A nanobody against acyl carrier protein

The surface this nanobody covered on the acyl carrier protein of Thermosynechococcus vestitus was mostly helical, with a short loop at one edge. It was rich in acidic side chains, with alanines and an isoleucine among them.

Target sequence: MNQSEILEKVKAIVADQLSVDPEKVVPEASFAEDLNADSLDSVELIMALEEEFGVEIPDEEAEKLKTVQDVLDFINNKVAA

Starting nanobody: QVQLVETGGGLVQTGGSLRLSCKASGRTDIIKTTGWFRQAPGKERDFVAKIIWIDGTTTYADSVKGRFTISRDNASNMVYLLMNNLKPEDTAVYYCAAARFPVRHSDSEILYSYWGQGTQVTVSS

All structures and outcomes here were computed predictions, with no assay behind them.

The site comprised the target's helical stretches Glu8 to Gln17 and Glu44 to Glu52, plus the loop around Ser19. The nanobody met it with CDR3, which includes every position from 100 upward named here. Numbering is sequential along each chain. Substitutions are always in the binder, and their contact partners are always in the target. Each mutant was made from, and compared with, the best design so far.

Phe101→Glu + Pro102→Leu replaced a ring that lay against the target's Ile13, Ala48 and Glu52, and a proline whose backbone hydrogen-bonded to Gln17. Predicted affinity fell steeply. No reliable pose emerged, so there were no new contacts to read. A carboxylate would probably be unwelcome on a nonpolar patch bordered by acids, though losing the proline could also have loosened the loop.

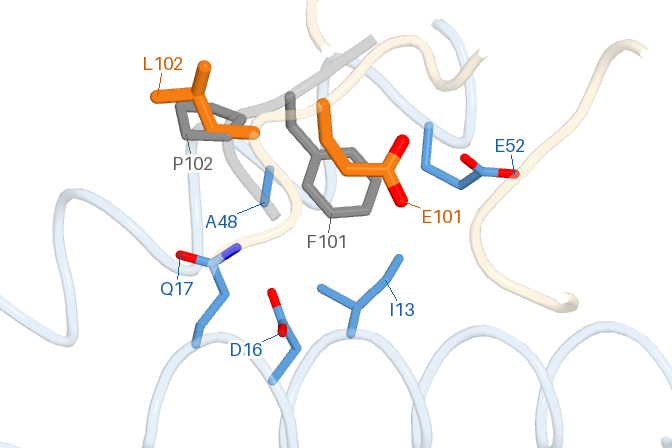
Phe101→Glu + Pro102→Leu near target Ile13, Gln17, Ala48 and Glu52, with old side chains gray, new ones orange and target residues blue. The close-ups each come from a single predicted structure, whose polar contacts are dashed; the text follows the consensus of the predictions, so the two can differ.

Arg100→Thr shortened a residue that rested on Glu51 and hydrogen-bonded to the backbone of Glu52. It was predicted to disfavor complex formation. Threonine still touched Glu51 but no longer reached Glu52, and that loss, perhaps with the loss of positive charge, was the likely cost.

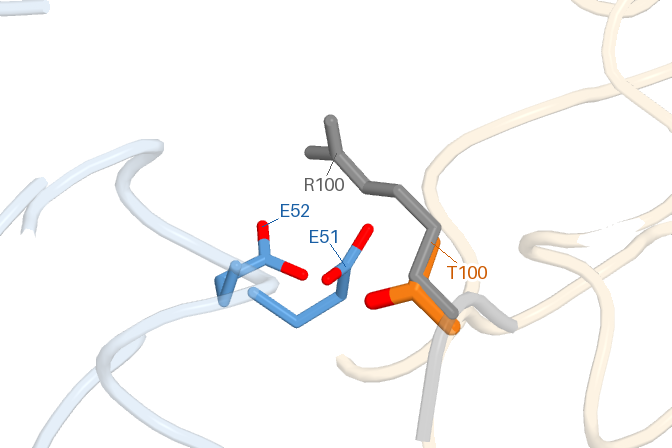
Arg100→Thr beside target Glu51 and Glu52.

Arg100→Met + Phe101→Leu changed the same arginine together with the ring over Ile13, Ala48 and Glu52. The change seemed to hurt modelled binding. Methionine lay along Glu51 and Glu52 without the hydrogen bond, while leucine touched Ile13, Gln17 and Ala48. Pro102 lost its bond to Gln17, although His105 gained one to Ser19. Either substitution could have been responsible.

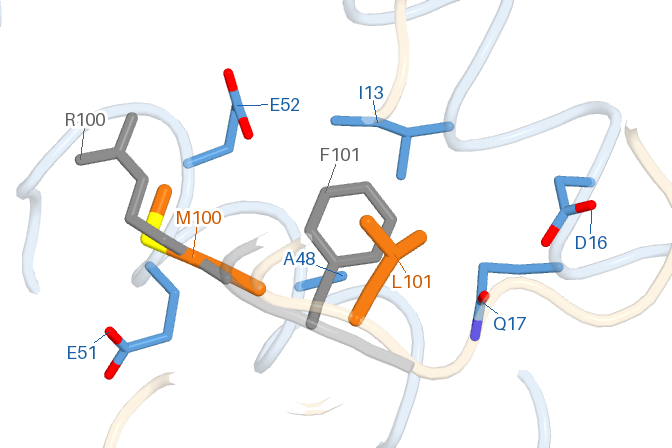
Arg100→Met + Phe101→Leu with target Ile13, Gln17, Ala48, Glu51 and Glu52.

Ser108→Asn altered a residue with no consistent target contact. With it in place, the binder was predicted to bind better, and Asn108 was carried forward. The asparagine only grazed Ala12, too little to explain the gain.

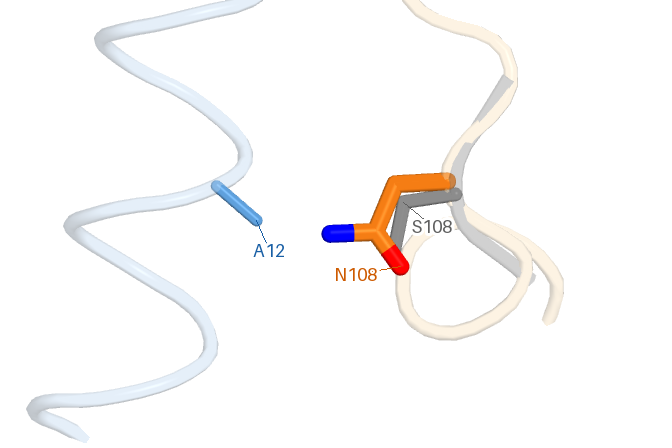
Ser108→Asn near target Ala12.

Phe101→Ile + Asn108→Asp replaced the ring on Ile13, Ala48 and Glu52, and the new asparagine near Ala12. This mutant appeared to bind less tightly in the model. Isoleucine kept Ile13 and Ala48 but missed Glu52, and aspartate made no lasting contact. Reduced coverage and an extra negative charge near an acidic target were both plausible causes.

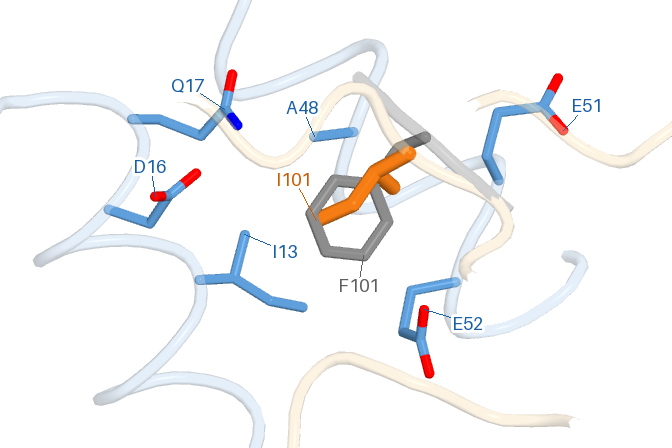
Phe101→Ile with target Ile13, Ala48 and Glu52.

Lys32→Arg + Arg100→Lys exchanged two basic residues. The binder's Lys32, in CDR1, had no regular partner, and Arg100 at this stage held only its bond to the Glu52 backbone. Predicted affinity climbed, and both substitutions joined Asn108 in the best design so far. Lys100 kept the hydrogen bond and also settled against Glu51 and Glu52, while Arg32 still had no regular partner. The added packing may have helped, but neither substitution was tested alone.

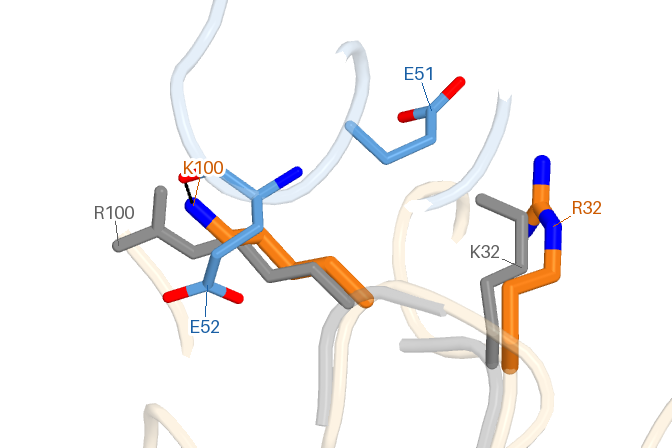
Lys32→Arg + Arg100→Lys with target Glu51 and Glu52.

Phe101→Asn + Val103→Tyr + Leu111→Phe changed the ring over Ile13, Ala48 and Glu52, a valine that brushed Asp16, and a leucine seated on Ala12, Ile13 and Asp16. Together they were expected to disfavor complex formation. The binder shifted on the target. Asn101 touched Ile13 and hydrogen-bonded to Glu52 and the Ala48 backbone, Tyr103 covered Ala12, Ile13 and Glu52, and Phe111 moved to Glu8, Lys9 and Ala12. Other contacts formed too, but the backbone bonds from Pro102 to Gln17 and His105 to Asp16 were lost. The new arrangement apparently did not repay what it displaced.

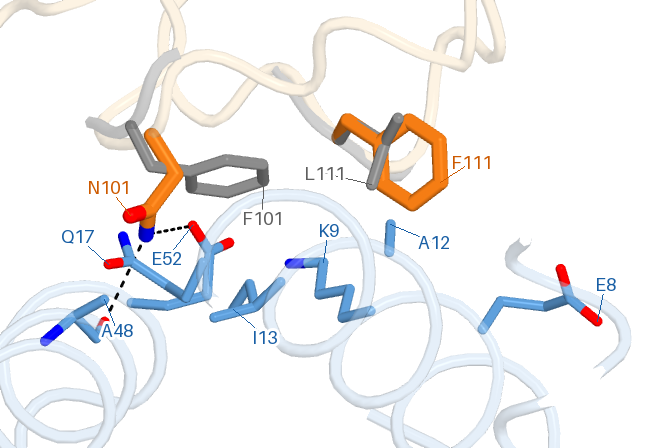
Phe101→Asn + Leu111→Phe with target Glu8, Lys9, Ala12, Ile13, Ala48 and Glu52, the earlier binder superposed on the new pose.

Ser113→Met removed a small hydroxyl side chain from a position that hydrogen-bonded to Glu52. The change seemed to hurt predicted binding badly. Methionine merely skimmed Lys9 and Glu52, and Lys100 lost both its packing and its hydrogen bond with Glu52. The larger, nonpolar side chain probably disturbed the whole arrangement around that glutamate.

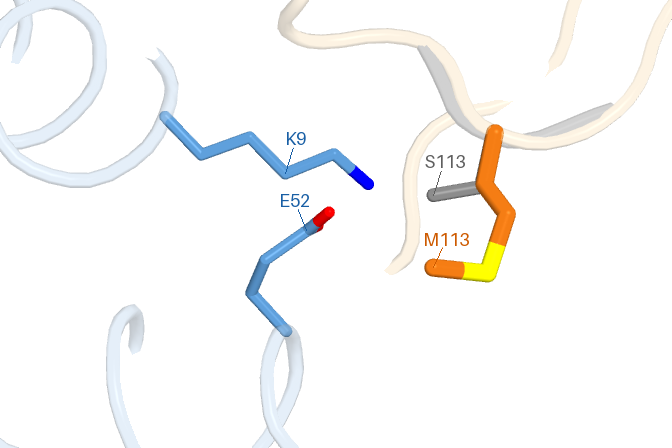
Ser113→Met near target Lys9 and Glu52.

Phe101→Trp + Pro102→Leu + Leu111→Glu altered both hydrophobic residues on Ile13, along with the proline bonded to Gln17. With these in place, the binder was predicted to bind far worse, and it could not be placed with any certainty. A glutamate facing Ala12, Ile13 and Asp16 would be a poor chemical match, but the bulkier ring and the missing proline were suspects too.

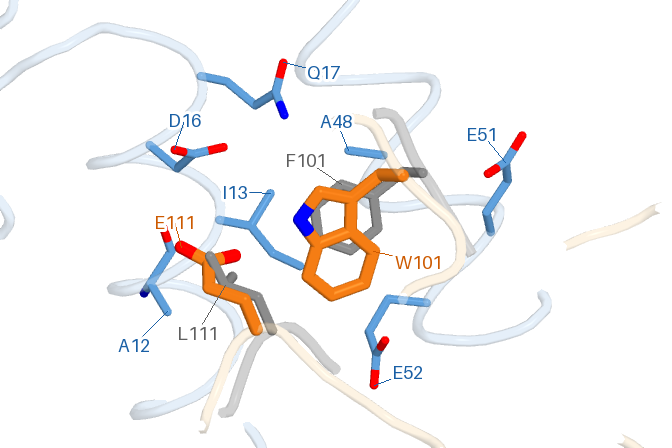
Phe101→Trp + Leu111→Glu with target Ala12, Ile13, Asp16, Ala48 and Glu52.

Lys100→Ala cut back the side chain that lay across Glu51 and Glu52 and bonded to the latter's backbone. The modelled binder appeared to bind much less tightly. Alanine touched only Glu51. As with threonine earlier, the result suggested that this position needed to reach Glu52.

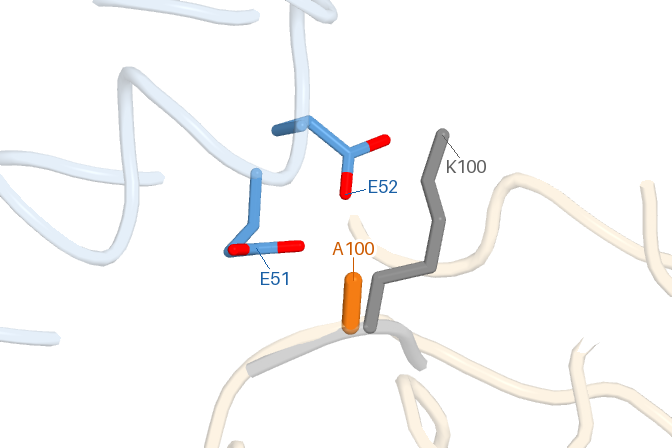
Lys100→Ala beside target Glu51 and Glu52.

His105→Thr replaced a residue that leaned on Asp16 and Ser19 and bonded to Asp16 through its own backbone. Predicted affinity dropped. Threonine kept that bond and the Ser19 contact, and even added a bond to the Asp16 backbone, but it no longer packed against Asp16. The ring's broad contact may have been worth more than another hydrogen bond.

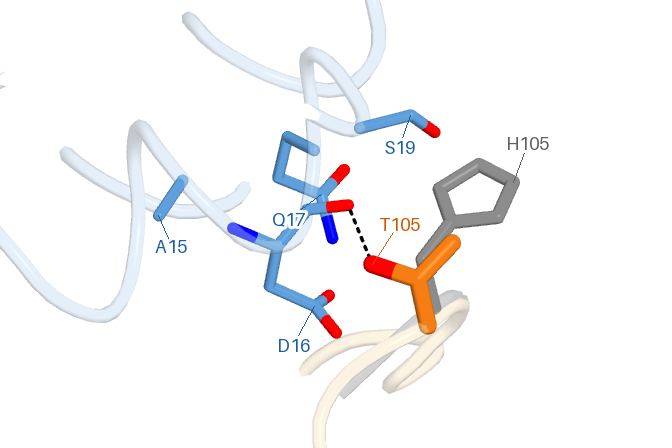
His105→Thr with target Ala15, Asp16, Gln17 and Ser19.

Lys100→Val + Phe101→Ile + Asp107→Gly changed two neighbors that both touched Glu52, plus an aspartate with no stable partner. The combination was computed to disfavor complex formation. Valine retained only packing against Glu52, isoleucine again covered just Ile13 and Ala48, and His105 stopped leaning on Asp16. Thinner packing was a likely reason, and glycine may also have made the loop more flexible.

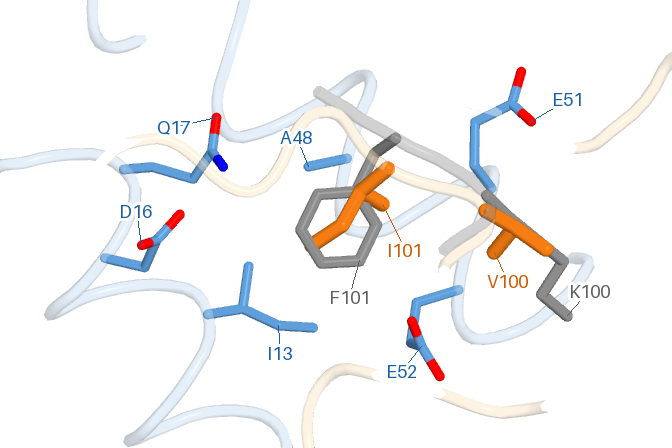
Lys100→Val + Phe101→Ile with target Ile13, Asp16, Ala48, Glu51 and Glu52.

Lys100→Ala + Phe101→His + Leu111→Ile altered the lysine on Glu51 and Glu52 and both residues covering Ile13. The change seemed to hurt greatly in the prediction, which gave no trustworthy pose. Ala100 had already been very costly alone, so little could be inferred about the more polar ring or the differently branched side chain.

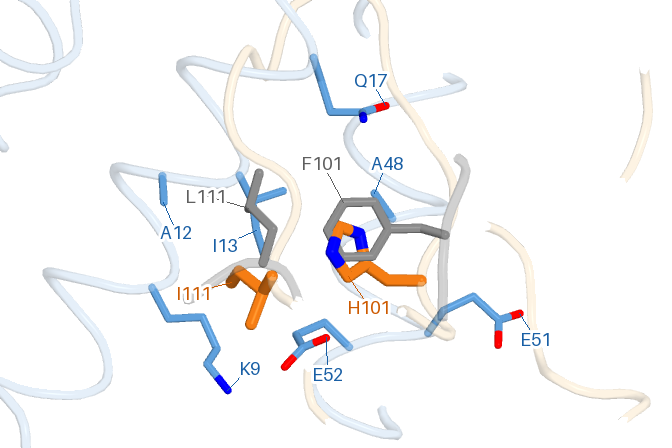
Phe101→His + Leu111→Ile with target Ala12, Ile13, Ala48 and Glu52, the mutant superposed on the earlier design's pose.

Pro102→Ala + His105→Tyr + Ser106→Asp changed three residues whose backbones bonded to the target, the first to Gln17 and the others to Asp16. With these in place, the binder was expected to bind worse. All those bonds survived. Tyr105 lay on Gln17 and Ser19, and Asp106 added a bond to the Asp16 backbone while bringing its own negative charge close to that aspartate. The binder's Arg32 gained a salt bridge to Glu51 as Lys100 lost its packing there. Charge repulsion was a reasonable explanation, though it was not isolated.

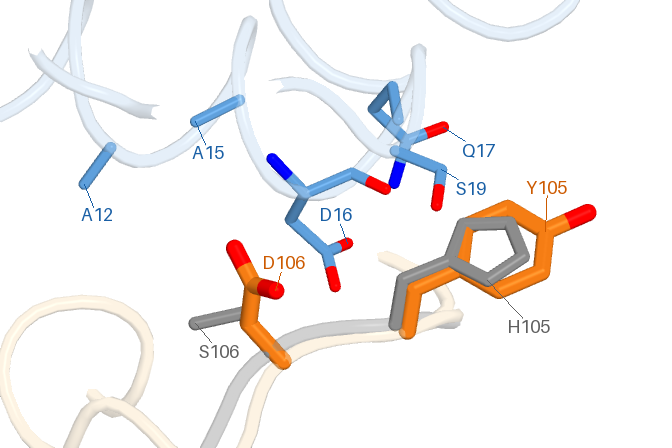
His105→Tyr + Ser106→Asp with target Ala15, Asp16, Gln17 and Ser19.

Ile52→Leu + Lys100→Asn + Ile110→Ala changed a binder CDR2 residue without lasting contacts, the lysine on Glu51 and Glu52, and an isoleucine resting on Glu8 and Lys9. In the model, this mutant appeared to bind far less tightly. Its placement was too uncertain to interpret, but shortening two contacting side chains at once could have left CDR3 poorly supported.

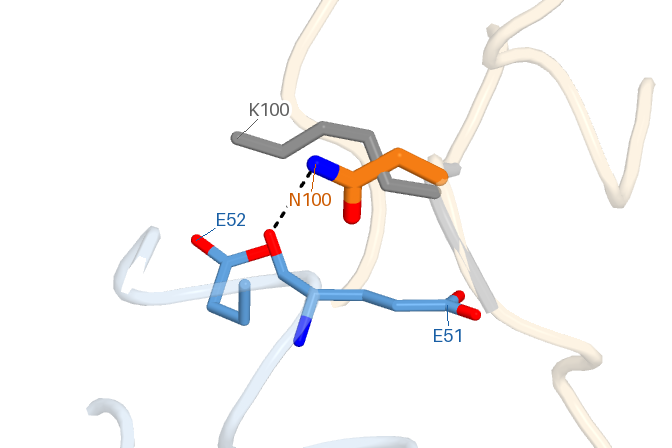
Lys100→Asn beside target Glu51 and Glu52.

Phe101→Tyr + Leu111→Phe enlarged the two residues that shared Ile13, one beside Ala48 and the other beside Ala12. Predicted affinity fell sharply, and no dependable pose remained. Although both substitutions looked conservative, the patch may have lacked room for an added hydroxyl and a second ring together.

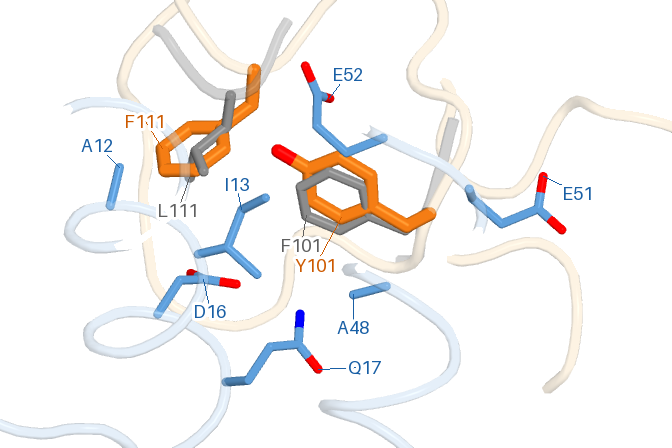
Phe101→Tyr + Leu111→Phe with target Ala12, Ile13, Asp16, Ala48 and Glu52.

Lys100→Val + Ser106→Lys + Asp107→Thr replaced the lysine on Glu51 and Glu52, the serine against Asp16, and the unpartnered aspartate. The combination was predicted to favor complex formation, and all three were kept. Valine gave up the hydrogen bond but this time touched both glutamates. Lys106 retained the Asp16 contacts, lay against Ala15 and bonded to the backbone of Val20, while Thr107 had no consistent contact. Ser113 and the Ile110 backbone gained bonds to Lys9, although Phe101 lost touch with Glu52. The longer reach at 106 and the removal of an acid may both have contributed, but their effects could not be separated.

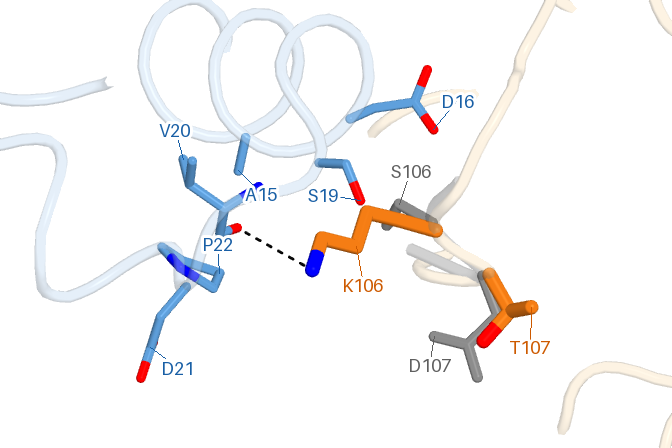
Ser106→Lys + Asp107→Thr with target Ala15, Asp16, Ser19, Val20 and Asp21.

That mutant was the best design overall. It carried Lys32→Arg + Lys100→Val (originally Arg100) + Ser106→Lys + Asp107→Thr + Ser108→Asn, and was predicted to bind far better than the starting nanobody, with a confidently modelled interface.

Final nanobody: QVQLVETGGGLVQTGGSLRLSCKASGRTDIIRTTGWFRQAPGKERDFVAKIIWIDGTTTYADSVKGRFTISRDNASNMVYLLMNNLKPEDTAVYYCAAAVFPVRHKTNEILYSYWGQGTQVTVSS

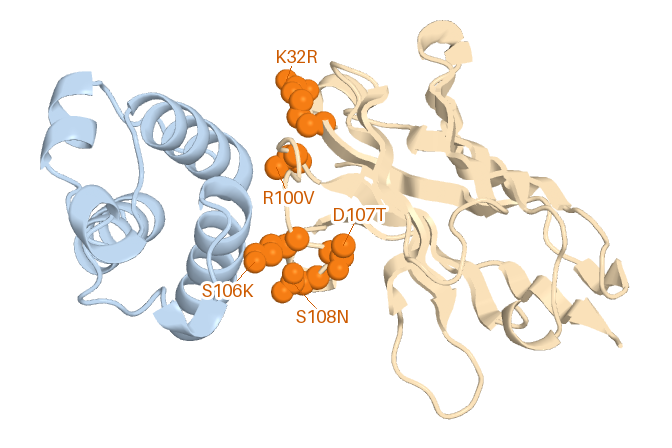
The whole final complex, with the target pale blue, the binder pale orange and side chains that differ from the start as orange spheres.

On this target, the predictions favored a CDR3 with Phe101 and Leu111 covering the nonpolar patch of target Ala12, Ile13 and Ala48. Every mutant that changed either fared worse, though always with more than one substitution present. The favored designs also kept Ile110 against Glu8 and Lys9, the histidine ring at 105 against Asp16 and Ser19, and backbone bonds from Pro102 to Gln17 and from residues 104 to 106 to Asp16.

Around the target's Glu52, the predictions favored a small hydrogen-bonding serine at 113 and a side chain at 100 that touched both Glu51 and Glu52. Lysine did so, as did valine in the final combination, so a positive charge there was not essential. Lysine at 106 and a neutral residue at 107 were favored as part of that combination, and asparagine at 108 on its own. The choices to avoid were alanine or threonine at 100, methionine at 113 and threonine at 105, and, less certainly, added bulk or polarity on the nonpolar patch and new acids facing this already acidic surface.